Researcher: The target is head decoration protein: MSMQEKFETTMDNLFAASQIMPVVNDSMTIKKSQGVLKRGALLDKDGNLCTVDSGKTTISEVYAVLAEDVDTASADKSAPVYLTGEFNEDALSFKTENSAAIADFKPSARKVGIFFKKSI

The starting nanobody, numbered sequentially, is: QVQLQESGGGLVQPGGSLRLSCAASGDTSNINLVGWYRQAPGHQRELVAVKFLERPPFYTESVKGRFTISRDNARKMVYLQMNSLKPEDTAVYYCNAAQGDPDDDDDEIYYYWGQGTQVTVSS

Backbone model:
């Protein structure tokens, strides 16, 4: 029996230090014309980066967390996502327009099994 | 604190059906997900099904189309309907729940497990 080595060079803090609940993986279509979206981007069900409108009367409902960087400049892209999990909130991203803050997205995220955790 | 108690396990022939029940008691407010896991002798505990508040249930591939998770909030019950049972489904089945703390700056999640109920599929 030969020993196999697998090297993973991704070094980030997206997942909270302790991961207790299941992480459900999927893939989804990420809408074009959003530039390069980073691993940890909060996405709504339509594949758009989560945002708020002026006055925060409309707040994107979180659907998934982007699992790898994706360049959407010229086309919709299929990309891996996490549907559930416990994530370090400092590693999550969203559109910052209209004074958006991570707390705006917590209520919808927890309803779908996505939990934001502070780094300790 | 939440307490979970499973019932409904037993011996069944291949192709048969069982319905597992999980009764929740104590402070059941803010339960964000419920689920079923199973563990066969010599194997790690594996997810079978999970139900979120506002997401379709997720099932491990080997049970899709055969098992259905459901939740009755009024009765504080979680169910797993298991149809077309196979010998491979033999395991101890555990009910699970995750509860949030709405007053915490962190999104703290507390996990609870039942004691398990045995399902044996054998001719």
């Amino acid at each position: 029996m030969s020993m196999q080595e697998k090297f993973e060079t991704t070094m980030d803090n997206l997942f909270a230090a302790s991961q207790i609940m299941p992480v459900v993986n999927d893939s989804m279509t990420i809408k074009k014309s959003q530039g390069v979206l980073k691993r940890g981007a909060l996405l709504d069900k339509d594949g758009n980066l989560c945002t708020v409108d002026s006055g925060k009367t409309t707040i994107s409902e979180v659907y998934a967390v982007l699992a790898e960087d994706v360049d959407t400049a010229s086309a919709d892209k299929s990309a891996p996502v996490y549907l559930t999990g416990e994530f370090n909130e400092d590693a999550l991203s969203f559109k910052t327009e209209n004074s958006a803050a991570i707390a705006d997205f917590k209520p919808s995220a927890r309803k779908v099994g996505i939990f934001f955790k502070k780094s300790i | 604190q939440v307490q979970l108690q499973e019932s409904g396990g037993g011996l069944v022939q291949p192709g048969g059906s069982l319905r597992l029940s999980c009764a929740a008691s104590g402070d059941t407010s803010n339960i964000n997900l419920v689920g079923w896991y199973r563990q066969a002798p010599g194997h790690q505990r594996e997810l079978v099904a999970v139900k979120f508040l506002e997401r379709p249930p997720f099932y491990t591939e080997s049970v899709k189309g055969r098992f259905t998770i459901s939740r009755d909030n009024a009765r504080k019950m979680v169910y797993l309907q298991m149809n077309s049972l196979k010998p491979e489904d033999t395991a101890v089945y555990y009910c699970n729940a995750a509860q949030g703390d709405p007053d915490d700056d962190d999104d703290e999640i507390y996990y609870y497990w039942g004691q398990g109920t045995q399902v044996t599929v054998s001719s």

Where does it sit?

Modeller: All three CDRs meet a target surface spanning Ile20 to Val24, Tyr63, Leu83 to Glu86, and Lys106 to Lys118. Every structure and binding verdict here comes from computation, not experiment. Substitutions are always in the nanobody, and each variant is compared with the template, the best design so far.

Researcher: CDR2's Arg55 hydrogen-bonds to the target backbone at Tyr63, Leu83 and Val112. CDR3's Tyr111 touches target Ile20 and hydrogen-bonds to Met21 and Glu86. Would Arg55Thr/Tyr111Arg make a poorer binder?

Modeller: Yes, a poorer one is predicted. No reliable pose emerges. Threonine probably cannot reach arginine's partners, but either substitution could be responsible.

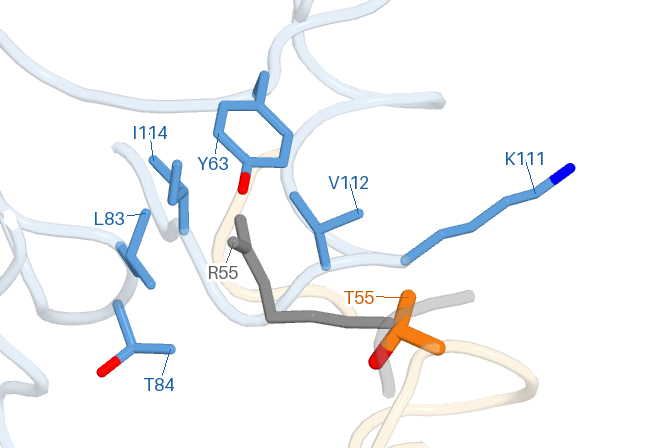
Arg55Thr overlaid on the template's pose near target Tyr63, Leu83 and Val112, with old side chains gray, new ones orange and target residues blue. In every panel, a dashed line is a polar contact in that particular model; the text counts only contacts that most of the models share.

Researcher: CDR2's Leu53 rests on target Lys111, sharing a backbone hydrogen bond. CDR3's Asp107 salt-bridges target Arg110 and bonds to Phe116's backbone. Should Leu53Ile/Asp107Gly go into affinity maturation?

Modeller: Optional; predicted binding seems unaffected. Isoleucine keeps leucine's contacts, while glycine makes only a backbone bond to Arg110. That salt bridge looks dispensable.

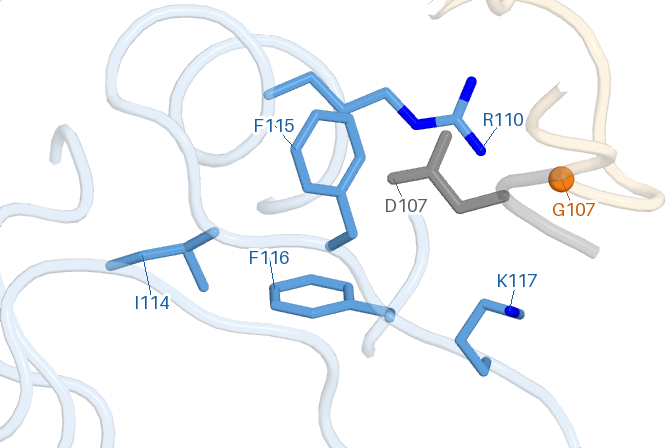
Asp107Gly beside target Arg110 and Phe116.

Researcher: CDR3's Asp105 bonds through its backbone to target Lys106. Is Asp105Arg/Asp107Gln an upgrade?

Modeller: No, a sideways move in the predictions. Arg105 keeps that bond and touches target Ala103; Gln107 trades the salt bridge for a backbone bond to Arg110. New contacts nearby may offset the lost charges.

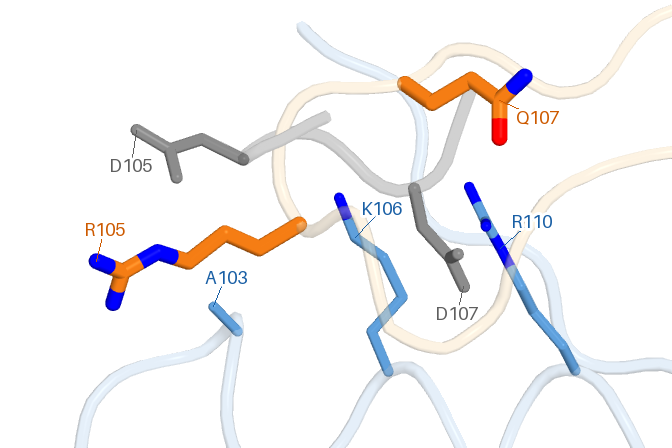
Asp105Arg/Asp107Gln near target Ala103, Lys106 and Arg110, with the template overlaid on the new pose.

Researcher: CDR1's Asn32 lies against target Phe115. Suppose Asn32Val were present. Would binding weaken?

Modeller: No, it is predicted to be far stronger, and this becomes the template. Valine touches the same ring, where a nonpolar side chain probably fits better than an amide that must shed water.

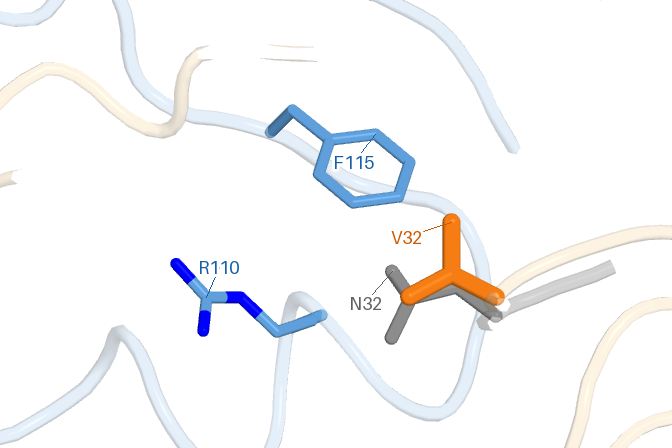
Asn32Val beside target Phe115 and Arg110.

Researcher: Besides its three backbone partners, Arg55 leans on target Leu83 and Val112. Should Arg55Asn go forward?

Modeller: No; it seems to undermine predicted binding severely. Asparagine touches only target Tyr63, the pose shifts, and binder residues 53 and 54 lose their backbone bonds to target Lys111. Arginine's reach apparently anchors the loop.

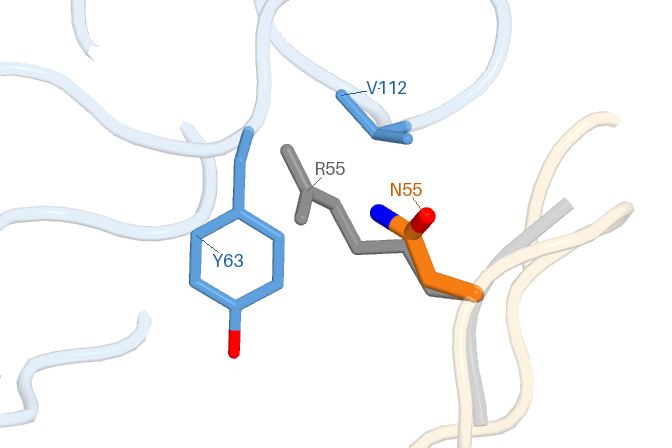
Arg55Asn near target Tyr63 and Val112, with the template overlaid on the new pose.

Researcher: CDR3's Asp106 touches target Lys118 and bonds to its backbone. Is Asp106Phe an upgrade?

Modeller: Yes, a predicted upgrade, and the new template. Phenylalanine settles against target Arg110, plausibly a favorable ring-to-cation contact. The loop's contacts also rearrange: Asp105 takes over the Arg110 salt bridge from Asp107, which now bonds to Lys118's backbone.

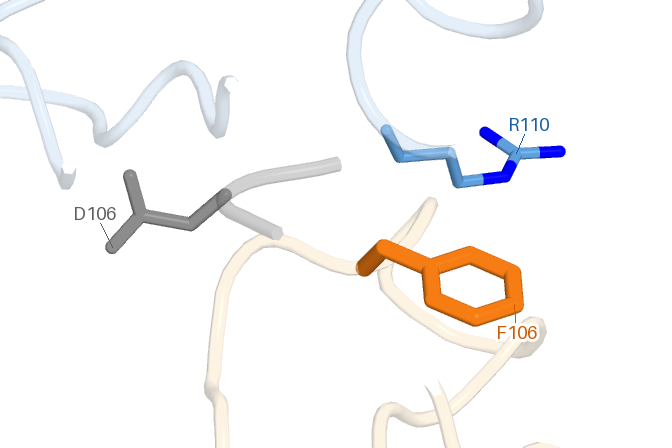
Asp106Phe beside target Arg110, with the previous template overlaid on the new pose.

Researcher: CDR2's Phe52 covers target Thr84, Val112 and Gly113, next to Leu53 on target Lys111. Would Phe52Arg/Leu53Phe make a poorer binder?

Modeller: Yes, far poorer in the model. The pose shifts, Arg52 takes the backbone partners Arg55 used, and residues 53 and 54 lose their backbone bonds to Lys111. The loop may be out of register, though neither substitution is isolated.

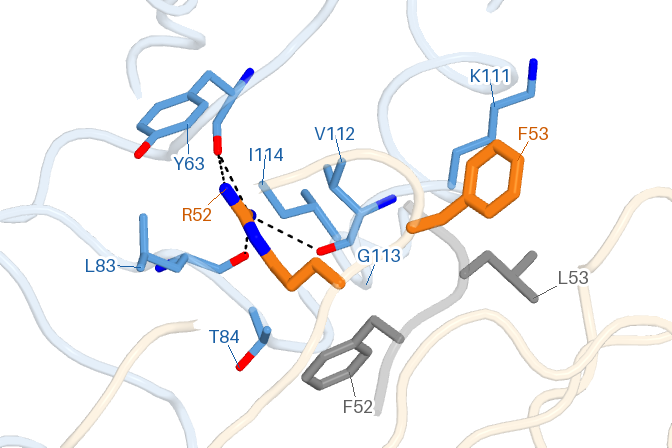
Phe52Arg/Leu53Phe near target Tyr63, Leu83, Lys111 and Val112.

Researcher: Should Arg55Tyr, at the residue bonding to target Tyr63, Leu83 and Val112, enter maturation?

Modeller: No; predicted binding falls sharply, leaving no trustworthy pose. Tyrosine is large, but presumably cannot imitate arginine's flexible chain and multiple hydrogen-bond donors.

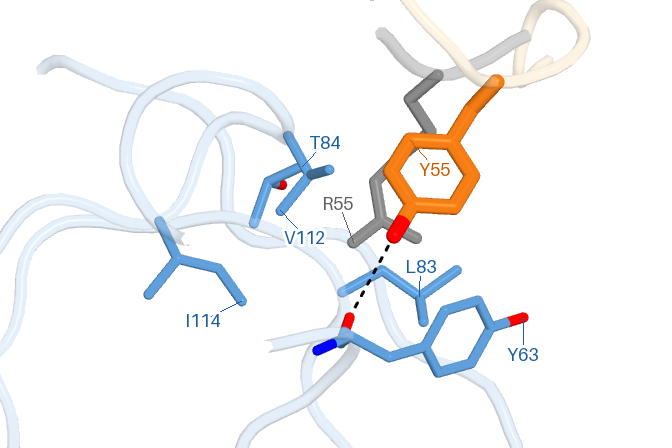
Arg55Tyr near target Tyr63, Leu83 and Val112.

Researcher: CDR2's Phe58 sits on target Val24. Is Phe58Leu an upgrade?

Modeller: No, a predicted downgrade. Leucine still touches Val24, and contacts appear elsewhere, so the contacts alone don't explain it. The broader ring may cover this patch better.

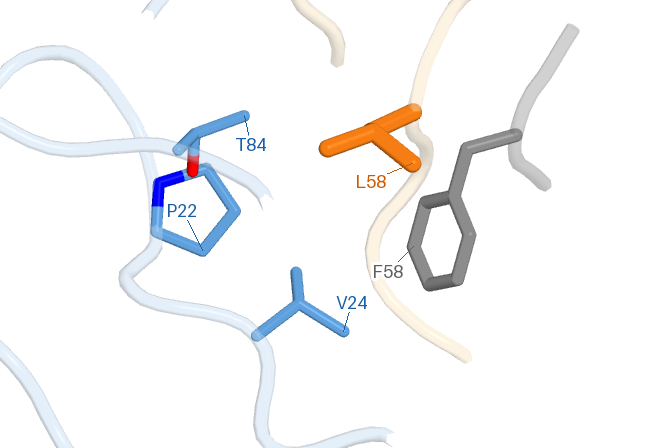
Phe58Leu near target Pro22, Val24 and Thr84.

Researcher: Leu53 contacts target Lys111, and CDR3's Ile109 touches target Phe115. Suppose Leu53Glu/Ile109Leu were present. Would binding suffer?

Modeller: No, it is predicted to improve, and both join the template. Glu53 keeps leucine's contacts, while Leu109 reaches target Glu86 as well as Phe115. Better packing or an acid near lysine could help, although no salt bridge appears; the credit can't be divided.

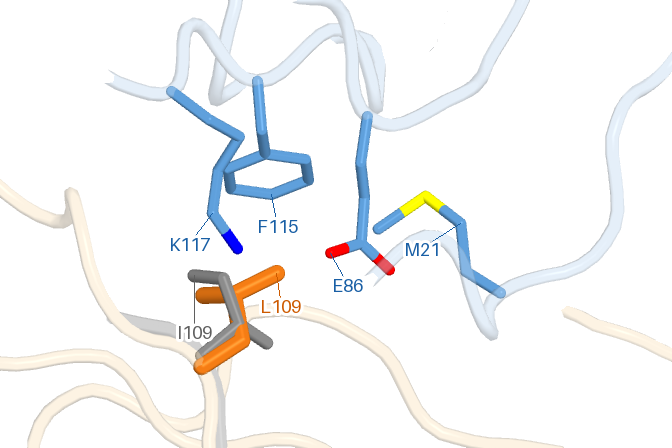
Ile109Leu near target Glu86 and Phe115.

Researcher: Phe52 now touches target Met21 too, and Leu109 spans Glu86 and Phe115. Should Phe52Leu/Leu109Arg go forward?

Modeller: No; it seems to damage modelled binding badly. Leu52 retains only Val112 and Gly113, Arg109 finds no lasting partner, and Asp105 loses target Lys106 and Arg110. Lost nonpolar packing at either position could explain it.

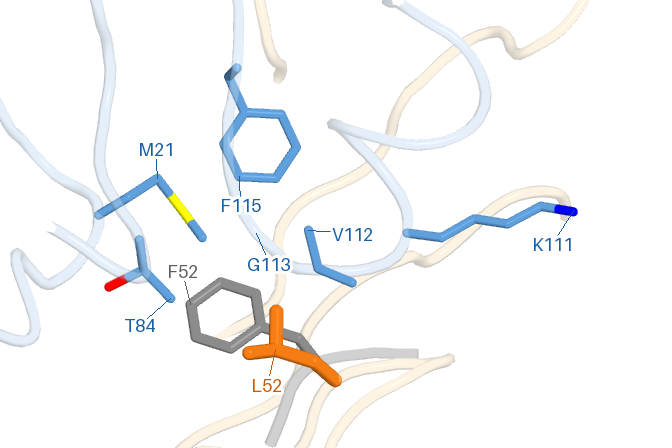
Phe52Leu near target Met21, Thr84, Val112 and Gly113.

Researcher: Tyr111 rests on target Ile20 and Met21, bonding to Met21's backbone and to Glu86. Is Tyr111His an upgrade?

Modeller: No, a downgrade is predicted. Histidine keeps only the Ile20 contact, losing both hydrogen bonds with no apparent compensation.

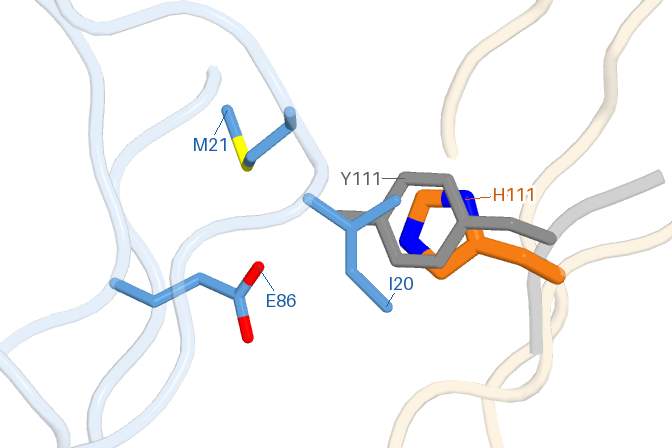
Tyr111His near target Ile20, Met21 and Glu86.

Researcher: Would Tyr111Glu, replacing that same tyrosine, make a poorer binder?

Modeller: No, it is predicted to be about as good, so the template stays. Glutamate also keeps only Ile20, but binder Glu54 gains a salt bridge to target Lys111, and Leu109 reaches Ile20. Those gains may compensate; the tyrosine's bonds are apparently not essential.

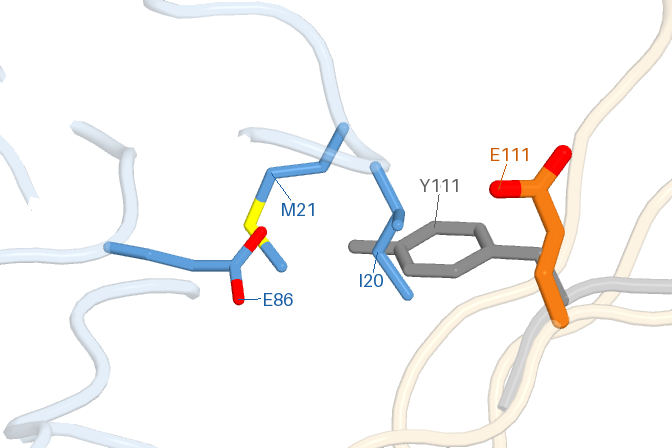
Tyr111Glu near target Ile20, Met21 and Glu86.

Researcher: Glu53 contacts target Lys111, and Phe106 lies on target Arg110. Should the double reversion Glu53Leu/Phe106Asp go forward?

Modeller: No; it seems to undermine predicted binding. Leu53 keeps the same contacts, but Asp106 turns to target Lys117 and Lys118, and the Arg110 salt bridge returns from Asp105 to Asp107. This fits phenylalanine's earlier benefit, though position 53 may contribute.

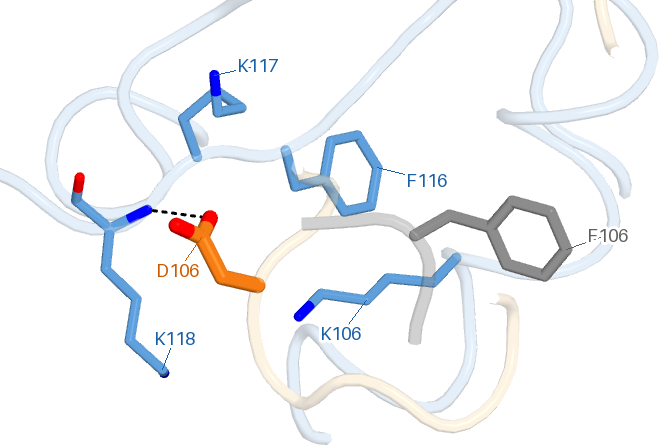
Phe106Asp near target Lys117 and Lys118, with the template overlaid on the new pose.

Researcher: Is Glu53Tyr, at that backbone bond to target Lys111, an upgrade?

Modeller: No, the model ranks it a downgrade. Tyrosine touches Lys111 but loses the bond, as phenylalanine did here. A bulky ring may hold the backbones apart.

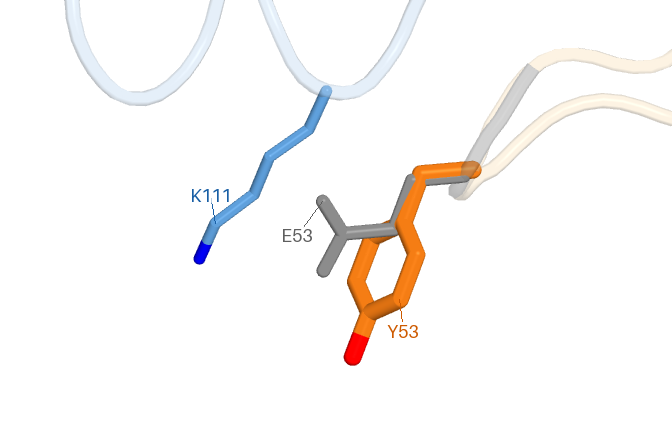
Glu53Tyr beside target Lys111.

Researcher: CDR2's Val50 touches target Pro22, and Phe106 touches target Arg110. Would Val50Asp/Phe106Lys make a poorer binder?

Modeller: Yes, a far poorer one is predicted, with no dependable pose. Aspartate would put charge against proline, and lysine could repel arginine; either might be the cause.

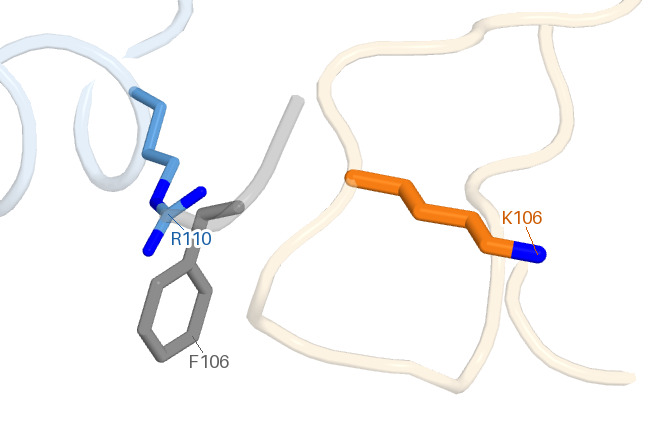
Phe106Lys beside target Arg110.

Researcher: Which design comes out best?

Modeller: The one carrying Asn32Val/Leu53Glu/Asp106Phe/Ile109Leu, predicted to bind far better than the start, with a confidently modelled interface: QVQLQESGGGLVQPGGSLRLSCAASGDTSNIVLVGWYRQAPGHQRELVAVKFEERPPFYTESVKGRFTISRDNARKMVYLQMNSLKPEDTAVYYCNAAQGDPDDDFDELYYYWGQGTQVTVSS

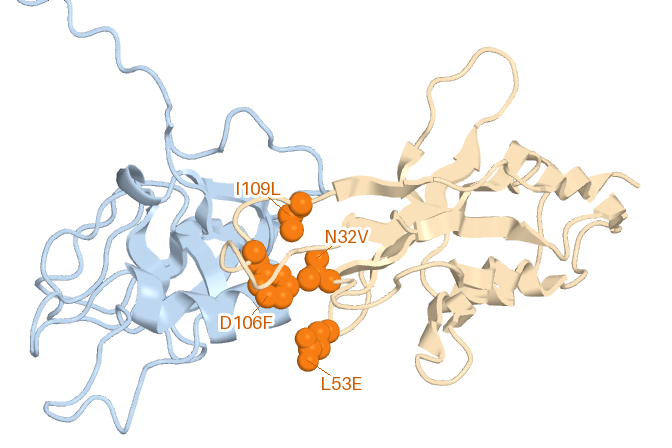
The final complex, target pale blue and nanobody pale orange, with substituted side chains as orange spheres.

Researcher: What does this target want from a binder?

Modeller: The predictions favor arginine at binder position 55, reaching the target backbone at Tyr63, Leu83 and Val112, and a nonaromatic residue at 53 that preserves backbone pairing with target Lys111. They favor nonpolar cover for target Phe115, from Val32 and probably Leu109, with phenylalanine at 58 on target Val24 and at 106 on target Arg110. Val50 and Phe52 look worth keeping, though neither is changed alone.

Binder positions 105 and 107 appear tolerant in the starting design, and 111 accepts tyrosine or glutamate better than histidine. The predictions argue against replacing Arg55, shrinking Phe58 or putting a ring at 53 and, less certainly, against charges at the packing positions 50, 52, 106 and 109.